Designing a minibinder against a fungal AA1-like protein

A phenylalanine sits on a beta strand of the target, its aromatic ring flanked by tyrosines and by charged side chains. The target is an AA1-like domain-containing protein from Mycosphaerellaceae, and the binder is a helical miniprotein of 85 residues. Every structure and every change in binding described here comes from computer prediction, with nothing measured in the lab.

Target sequence: MRVTSLVSSLALLGVTSCAHPHHRARAAQSGNPDLEITKLIIDRVRNGNTTISFRLYNPDPLSGANATCTSTWVSTTKGNPQGDYELCGESKFAWAFDTYNDINNFTLNVEDRFTDPAVGDPPYDQVTVFGIAIFNKTNLVCEAMGDASCGIPNDTIVEAPIYATTA

Starting binder: MEEFLKDLKEILEPYPEAAKAYDRMMRSRSGDEEKFGDQIAAVLEELVKEDPGFGSMQRHLFMAYRQGRISLEEARKAMVSLANQ

Predicted starting complex, target first:
């Protein structure tokens, strides 16, 4: 496990005057680095299909996974367009819409599964991390005129903070 | 399963509508594993209504179990840990 949680002992008394600073210390909340989303594009053809594509990367040295995640659905689909998590190619990444309102307002749940020998012997050496990333007008650039397209700017990384880890 | 249900009840305690849904589910608990899983998912949908962020994360962990990516014990522990943050 990568341990940057030295400040998790920030359950120090001094934080009683600030609402939640000791539990919000970034280095102390998770031993796993955020998953990284780049090159996200979601394109809607009004009388056709909507397609999402993005790169997902796990910078944890135990993983280092990097893959393209994609899905396609009929543009008139109502509600969440996915039934289940989808794999990103042949990688161990899986993803799904956590919420989906439109191409300019959605949340992704992303996960990676990788081997960490420190947690146990096979088959109990598998770690899964779960992250969440929010997309809206603050981080998406959109063009719309019948057909529509939204994406994150080139060279922008959107972090998916890890909210749960299983082993 | 019984350990999971005990912990789920505690996780739902702060959420009146999800807690009511949990109680209704337990009174009419299906003996069919898939149908009972659907009942649990429906209770988690009530949690999503009351606390969308927290609820969706809890639902996600349970669904990872249902879809075979993690064990029930792994889901239980992660859901409890998340609730204690």
């Amino acid at each position: 496990m990568r341990v940057t949680s030295l400040v998790s002992s920030l359950a120090l008394l001094g934080v009683t005057s600030c609402a939640h600073p000791h539990h919000r210390a970034r280095a102390a909340q998770s031993g796993n680095p955020d998953l990284e989303i780049t090159k996200l594009i979601i394109d809607r053809v009004r009388n056709g299909n909507t397609t999402i594509s993005f790169r997902l990367y796990n910078p944890d040295p135990l993983s280092g996974a990097n893959a393209t995640c994609t899905s396609t659905w009929v543009s008139t689909t109502k509600g969440n367009p996915q039934g289940d998590y989808e794999l990103c190619g042949e990688s161990k990444f899986a993803w799904a819409f956590d919420t989906y309102n439109d191409i300019n307002n959605f949340t992704l749940n992303v996960e990676d599964r990788f081997t960490d020998p420190a947690v146990g012997d096979p088959p109990y050496d598998q770690v899964t991390v779960f992250g969440i990333a929010i997309f809206n007008k603050t981080n998406l650039v959109c063009e719309a005129m019948g057909d529509a397209s939204c994406g994150i700017p080139n060279d922008t990384i959107v972090e998916a903070p890890i909210y749960a880890t299983t082993a | 399963m019984e350990e999971f249900l005990k912990d789920l009840k505690e996780i739902l305690e702060p959420y009146p509508e999800a807690a009511k849904a949990y109680d209704r589910m337990m009174r009419s608990r299906s003996g069919d594993e898939e149908k009972f899983g659907d009942q649990i998912a429906a209770v988690l949908e009530e949690l999503v209504k009351e606390d969308p962020g927290f609820g969706s994360m809890q639902r996600h962990l349970f669904m990872a179990y249902r879809q075979g990516r993690i064990s029930l014990e792994e889901a239980r522990k992660a859901m409890v840990s998340l609730a204690n943050q």

The binder meets the target with its fourth and fifth helices and the loop between them. Each variant is compared with the parent sequence, meaning the best design up to that point.

Q: The binder's loop residue Arg69 packs against the target's Tyr85, forms a salt bridge with Glu111, and hydrogen bonds through its backbone to Arg113. Hypothetically, would Arg69Pro make the binder worse or better at binding?

A: Far worse, by prediction, and no reliable bound arrangement emerges. Proline has no charge to offer Glu111 and restricts the backbone, so it probably costs both the salt bridge and the shape of the loop.

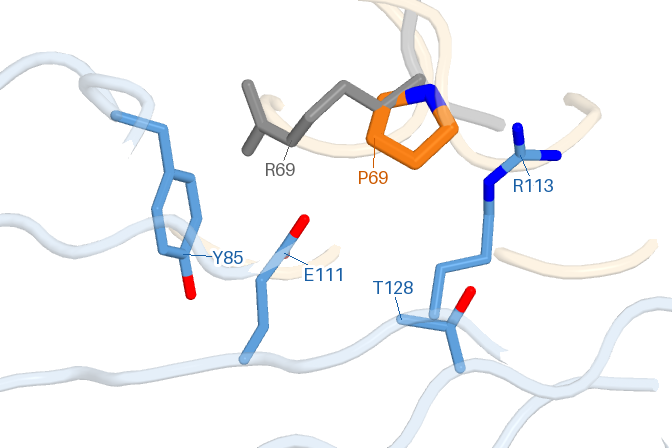
Arg69Pro beside the target's Tyr85, Glu111 and Arg113, with the old side chain gray, the new one orange and target residues blue. These views use one predicted model apiece and draw its polar contacts as dashes; some don't hold up in repeat predictions, and the text doesn't count them.

Q: With Arg69Lys, at the same position beside the target's Tyr85 and Glu111, does the binder become less sticky?

A: Yes, it is predicted to be less sticky, though the drop is smaller than with proline. Its placement is again uncertain. Lysine keeps the positive charge, which suggests that arginine's reach and its flat guanidinium group, suited to pairing with a carboxylate, also matter.

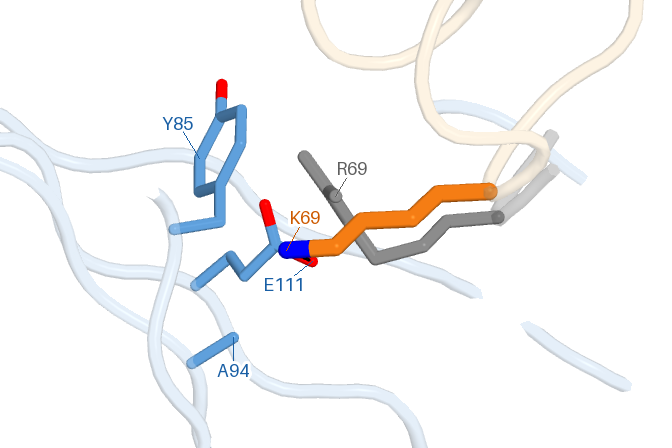
Arg69Lys with the target's Tyr85, Ala94 and Glu111.

Q: Leu61, in the binder's fourth helix, rests on the target's Phe130 and Ala164. Is Leu61Tyr likely to make the binder stickier?

A: No, it is expected to be far less sticky, and the complex cannot be modelled with confidence. A rigid ring with a polar tip may fit poorly in a nonpolar space that accommodates leucine.

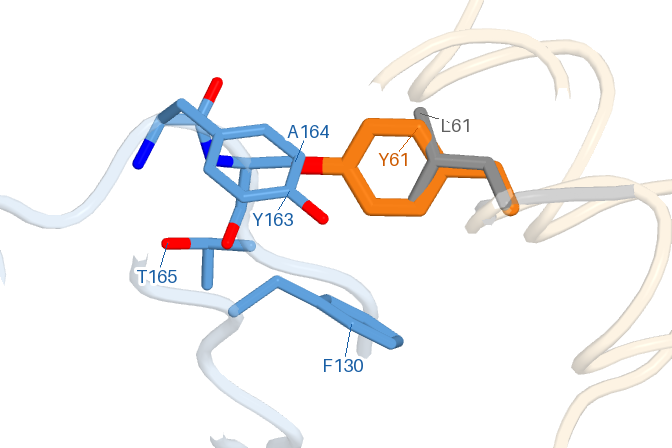
Leu61Tyr laid onto the parent's pose, near the target's Phe130, Tyr163 and Ala164.

Q: The binder's Ile70, in the loop, also leans on the target's Phe130. Does Ile70Gln cost us anything in binding?

A: Yes, a great deal of predicted binding is lost, leaving no dependable docking position. The likely reason is that a polar amide makes a poorer cover for the phenylalanine ring than isoleucine's branched hydrocarbon.

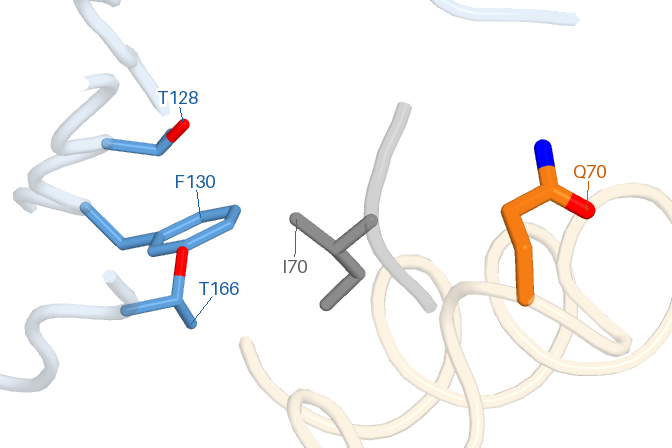
Ile70Gln laid onto the parent's pose, with the target's Thr128, Phe130 and Thr166.

Q: Leu82, in the binder's fifth helix, lies against the target's Tyr163. Does Leu82Trp compromise recognition of the target?

A: Yes, computed recognition is severely compromised, and the binder has no clear seat on the target. Tryptophan is hydrophobic too, but its double ring may be the wrong size and shape for this spot.

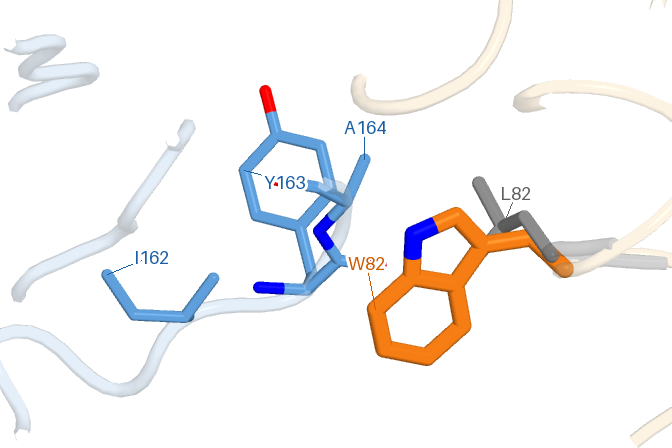
Leu82Trp laid onto the parent's pose, by the target's Ile162, Tyr163 and Ala164.

Q: Does Leu61Arg, replacing the binder's leucine on the target's Phe130 and Ala164, make the binder stickier?

A: No, it is predicted to be much less sticky, with no trustworthy complex. Arginine would bring a charge into a nonpolar patch. Together with the tyrosine result, this suggests that position 61 tolerates larger, more polar side chains poorly.

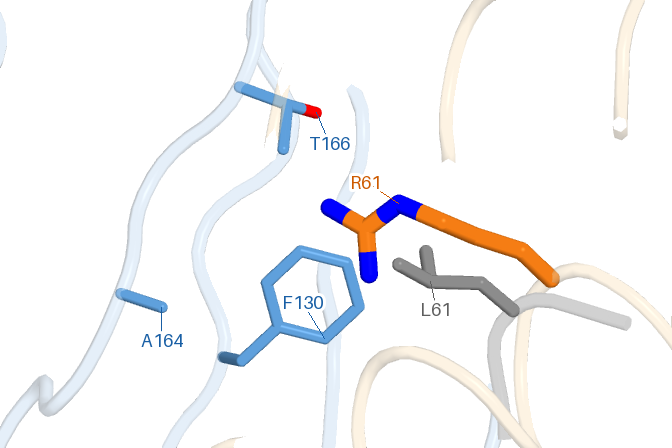
Leu61Arg with the target's Phe130, Ala164 and Thr166.

Q: Ala78, in the binder's fifth helix, only grazes the target's Ala164, Thr165 and Thr166. Would Ala78Arg make binding worse or better?

A: Far worse in the prediction, which cannot place the binder reliably. Light contact need not mean spare room. Alanine's small size may be what lets this helix lie close to the target's strand.

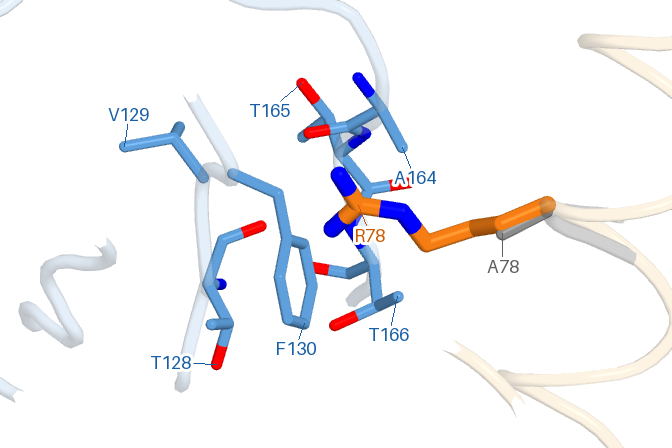
Ala78Arg laid onto the parent's pose, among the target's Phe130, Ala164, Thr165 and Thr166.

Q: With Leu82Ala, which shortens the binder side chain resting on the target's Tyr163, does the binder become less sticky?

A: Yes, it is expected to be far less sticky, and its position becomes doubtful. Alanine probably cannot reach the tyrosine. Since both a smaller and a larger residue fare badly, leucine's medium size appears to matter.

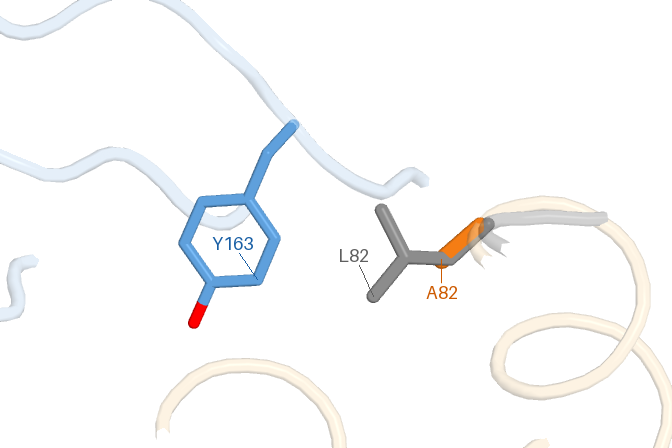
Leu82Ala laid onto the parent's pose, opposite the target's Tyr163.

Q: Is Ala78Asn, where the binder's alanine brushes the target's Ala164 to Thr166, likely to make the binder stickier?

A: No, it is predicted to be much less sticky, without a convincing bound structure. Asparagine is far shorter than arginine, but it may still crowd the strand, and it is less comfortable in a helix than alanine.

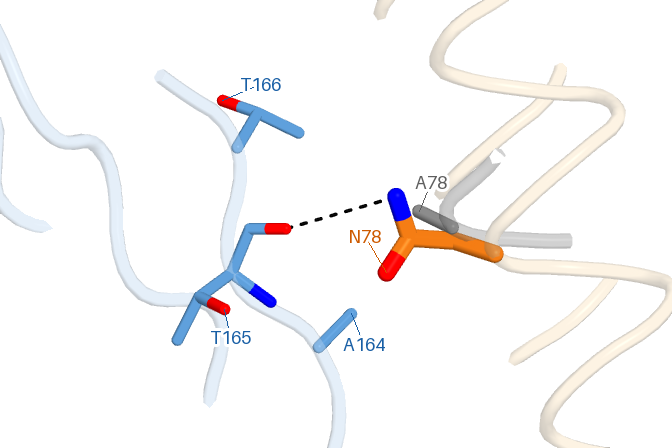
Ala78Asn facing the target's Ala164, Thr165 and Thr166.

Q: Does Ala78Tyr, an aromatic ring at that same lightly touching binder position, cost us anything in binding?

A: Yes, the computed loss is large, and the docking is unresolved. Charged, polar and aromatic replacements all fare poorly here, which points to their shared extra bulk as the likely cause.

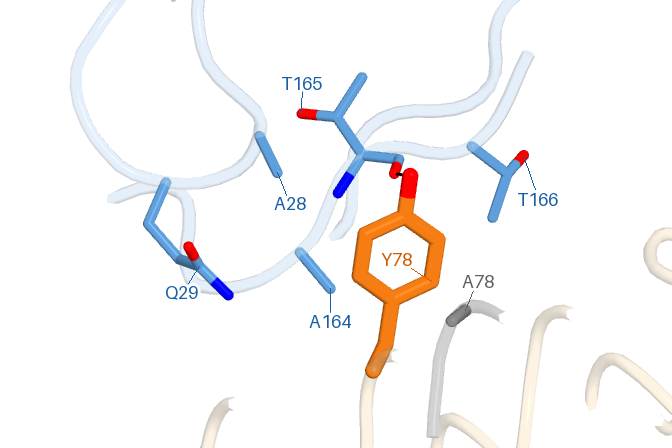
Ala78Tyr with the target's Ala164, Thr165 and Thr166, along with Ala28 and Gln29.

Q: Ala78Ser adds a hydroxyl to the binder's alanine beside the target's Ala164 to Thr166. Does it compromise recognition?

A: Yes, predicted recognition suffers, though less than with the bigger residues. The serine hydrogen bonds to the backbone of the target's Thr165. That bond may not repay the cost of taking a hydroxyl out of water in a tight space, or serine's weaker preference for helices.

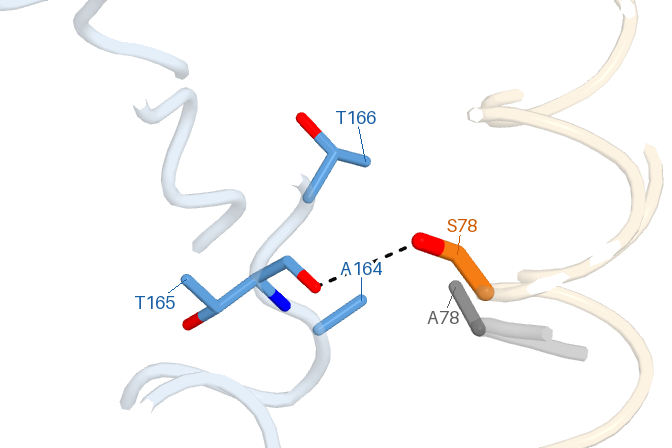
Ala78Ser next to the target's Ala164, Thr165 and Thr166.

Q: Glu74, in the binder's fifth helix, packs against the target's Thr166 and Ala167. Does Glu74Gln make the binder stickier?

A: Yes, it is predicted to be stickier, and this variant becomes the parent sequence. Gln74 stays against Thr166 and hydrogen bonds to the backbone of Ala167, while the binder's Leu61 gains contact with the target's Tyr163. Unlike charged glutamate, glutamine can donate a hydrogen bond to a backbone oxygen, which plausibly suits this end of the target chain.

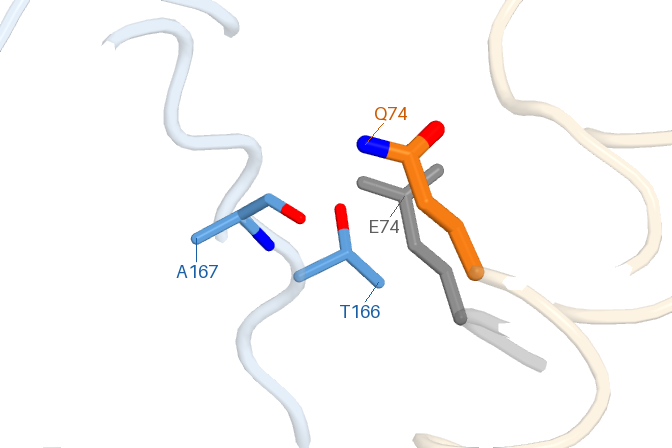
Glu74Gln beside the target's Thr166 and Ala167.

Q: In the new parent, His60 of the binder's fourth helix hydrogen bonds to the target's Tyr85, Asn109 and Tyr163, and packs against the first two. Would His60Met make binding worse or better?

A: Better, by prediction, so Met60 joins Gln74 in the parent sequence. The histidine's hydrogen bonds disappear, and methionine packs against Tyr85, Asp98 and Asn109. Elsewhere, the binder's Gln67 gains a hydrogen bond to the backbone of Tyr85, although its Arg69 now sits near the target's like-charged Arg113. A slender, flexible side chain may fit this site well enough to outweigh the lost bonds.

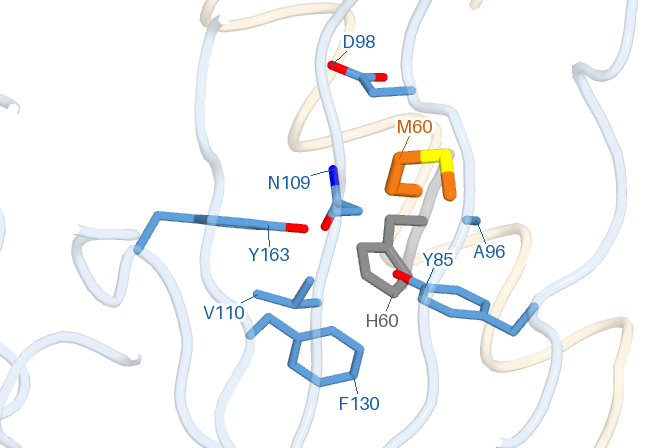
His60Met among the target's Tyr85, Asp98, Asn109 and Tyr163.

Q: The binder's Met60 now lies against the target's Tyr85, Asp98 and Asn109. With Met60Leu, does the binder become less sticky?

A: Yes, it is expected to be far less sticky, so methionine stays. Leucine touches the same residues and adds a hydrogen bond from its backbone to Tyr85, while the binder shifts on the target. These contacts do not explain the loss. Perhaps branched leucine cannot adapt to the site as methionine does.

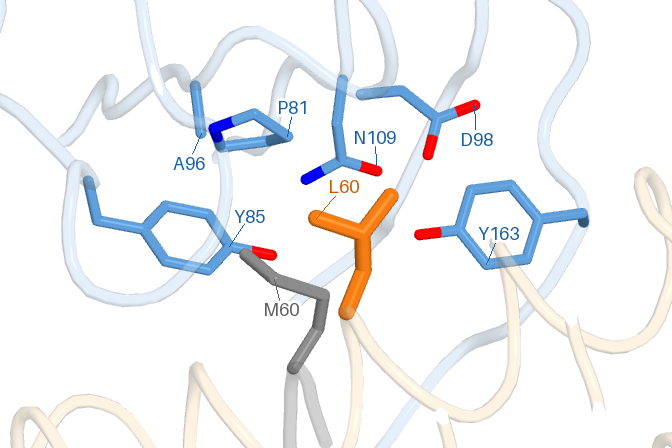
Met60Leu with the target's Tyr85, Ala96, Asp98 and Asn109.

Q: Lys77, in the binder's fifth helix, makes no steady contact with the target. Is Lys77Arg likely to make the binder stickier?

A: Yes, it is predicted to be stickier, and the mutation is kept. Arg77 only skims the target's Thr166 and Ala167, but the binder settles differently. Its Ile70 now packs against Thr166, the backbone of its Gln74 hydrogen bonds to that threonine, and its Arg69 is no longer close to the target's Arg113. The benefit probably comes from this repositioning more than from the arginine's own contacts.

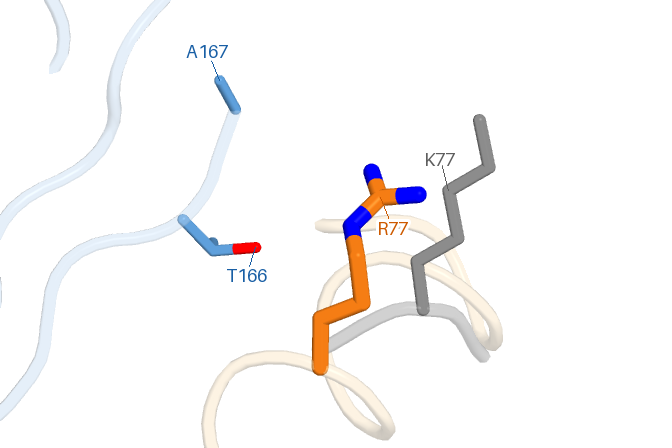
Lys77Arg near the target's Thr166 and Ala167.

The best design overall carries Glu74Gln, His60Met and Lys77Arg. It is predicted to bind far better than the starting binder, and its interface is modelled with confidence.

Final binder: MEEFLKDLKEILEPYPEAAKAYDRMMRSRSGDEEKFGDQIAAVLEELVKEDPGFGSMQRMLFMAYRQGRISLEQARRAMVSLANQ

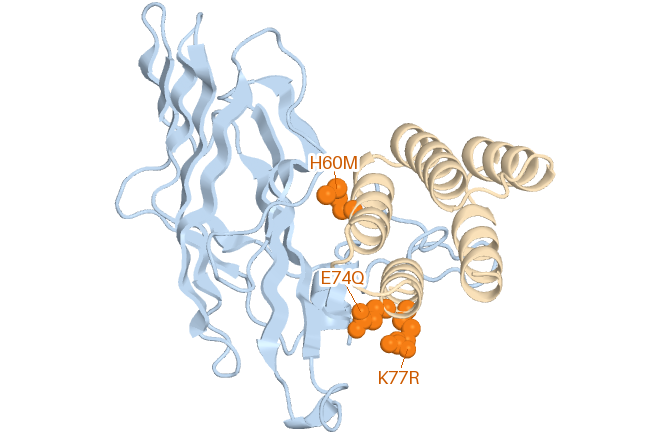
The whole final complex, with the target pale blue, the binder pale orange and the side chains that differ from the start as orange spheres.

What does this target want from a binder? The predictions favor nonpolar side chains of moderate size over its Phe130 and Tyr163. The binder's Leu61 and Ile70 cover Phe130 along with Ala64, while Met57 and Leu61 meet Tyr163. Leucine is also preferred at 82, which touches Tyr163 in the starting design. At binder position 60, against the target's Tyr85, Asp98 and Asn109, flexible methionine is favored over both histidine and leucine.

Around that core, the predictions favor arginine at binder position 69 to pair with the target's Glu111, neutral glutamine at 74 for the backbone of Ala167, and arginine over lysine at 77. The binder's Ser56 and Arg59 bond to the target's Asp98, and its Gln67 to Asp84 and Tyr85, though no variant tests those binder positions.

The predictions argue against large or polar replacements at 61, a polar amide at 70, a much larger or smaller residue at 82, proline or lysine at 69, and anything bigger than alanine at 78, even when it adds a hydrogen bond.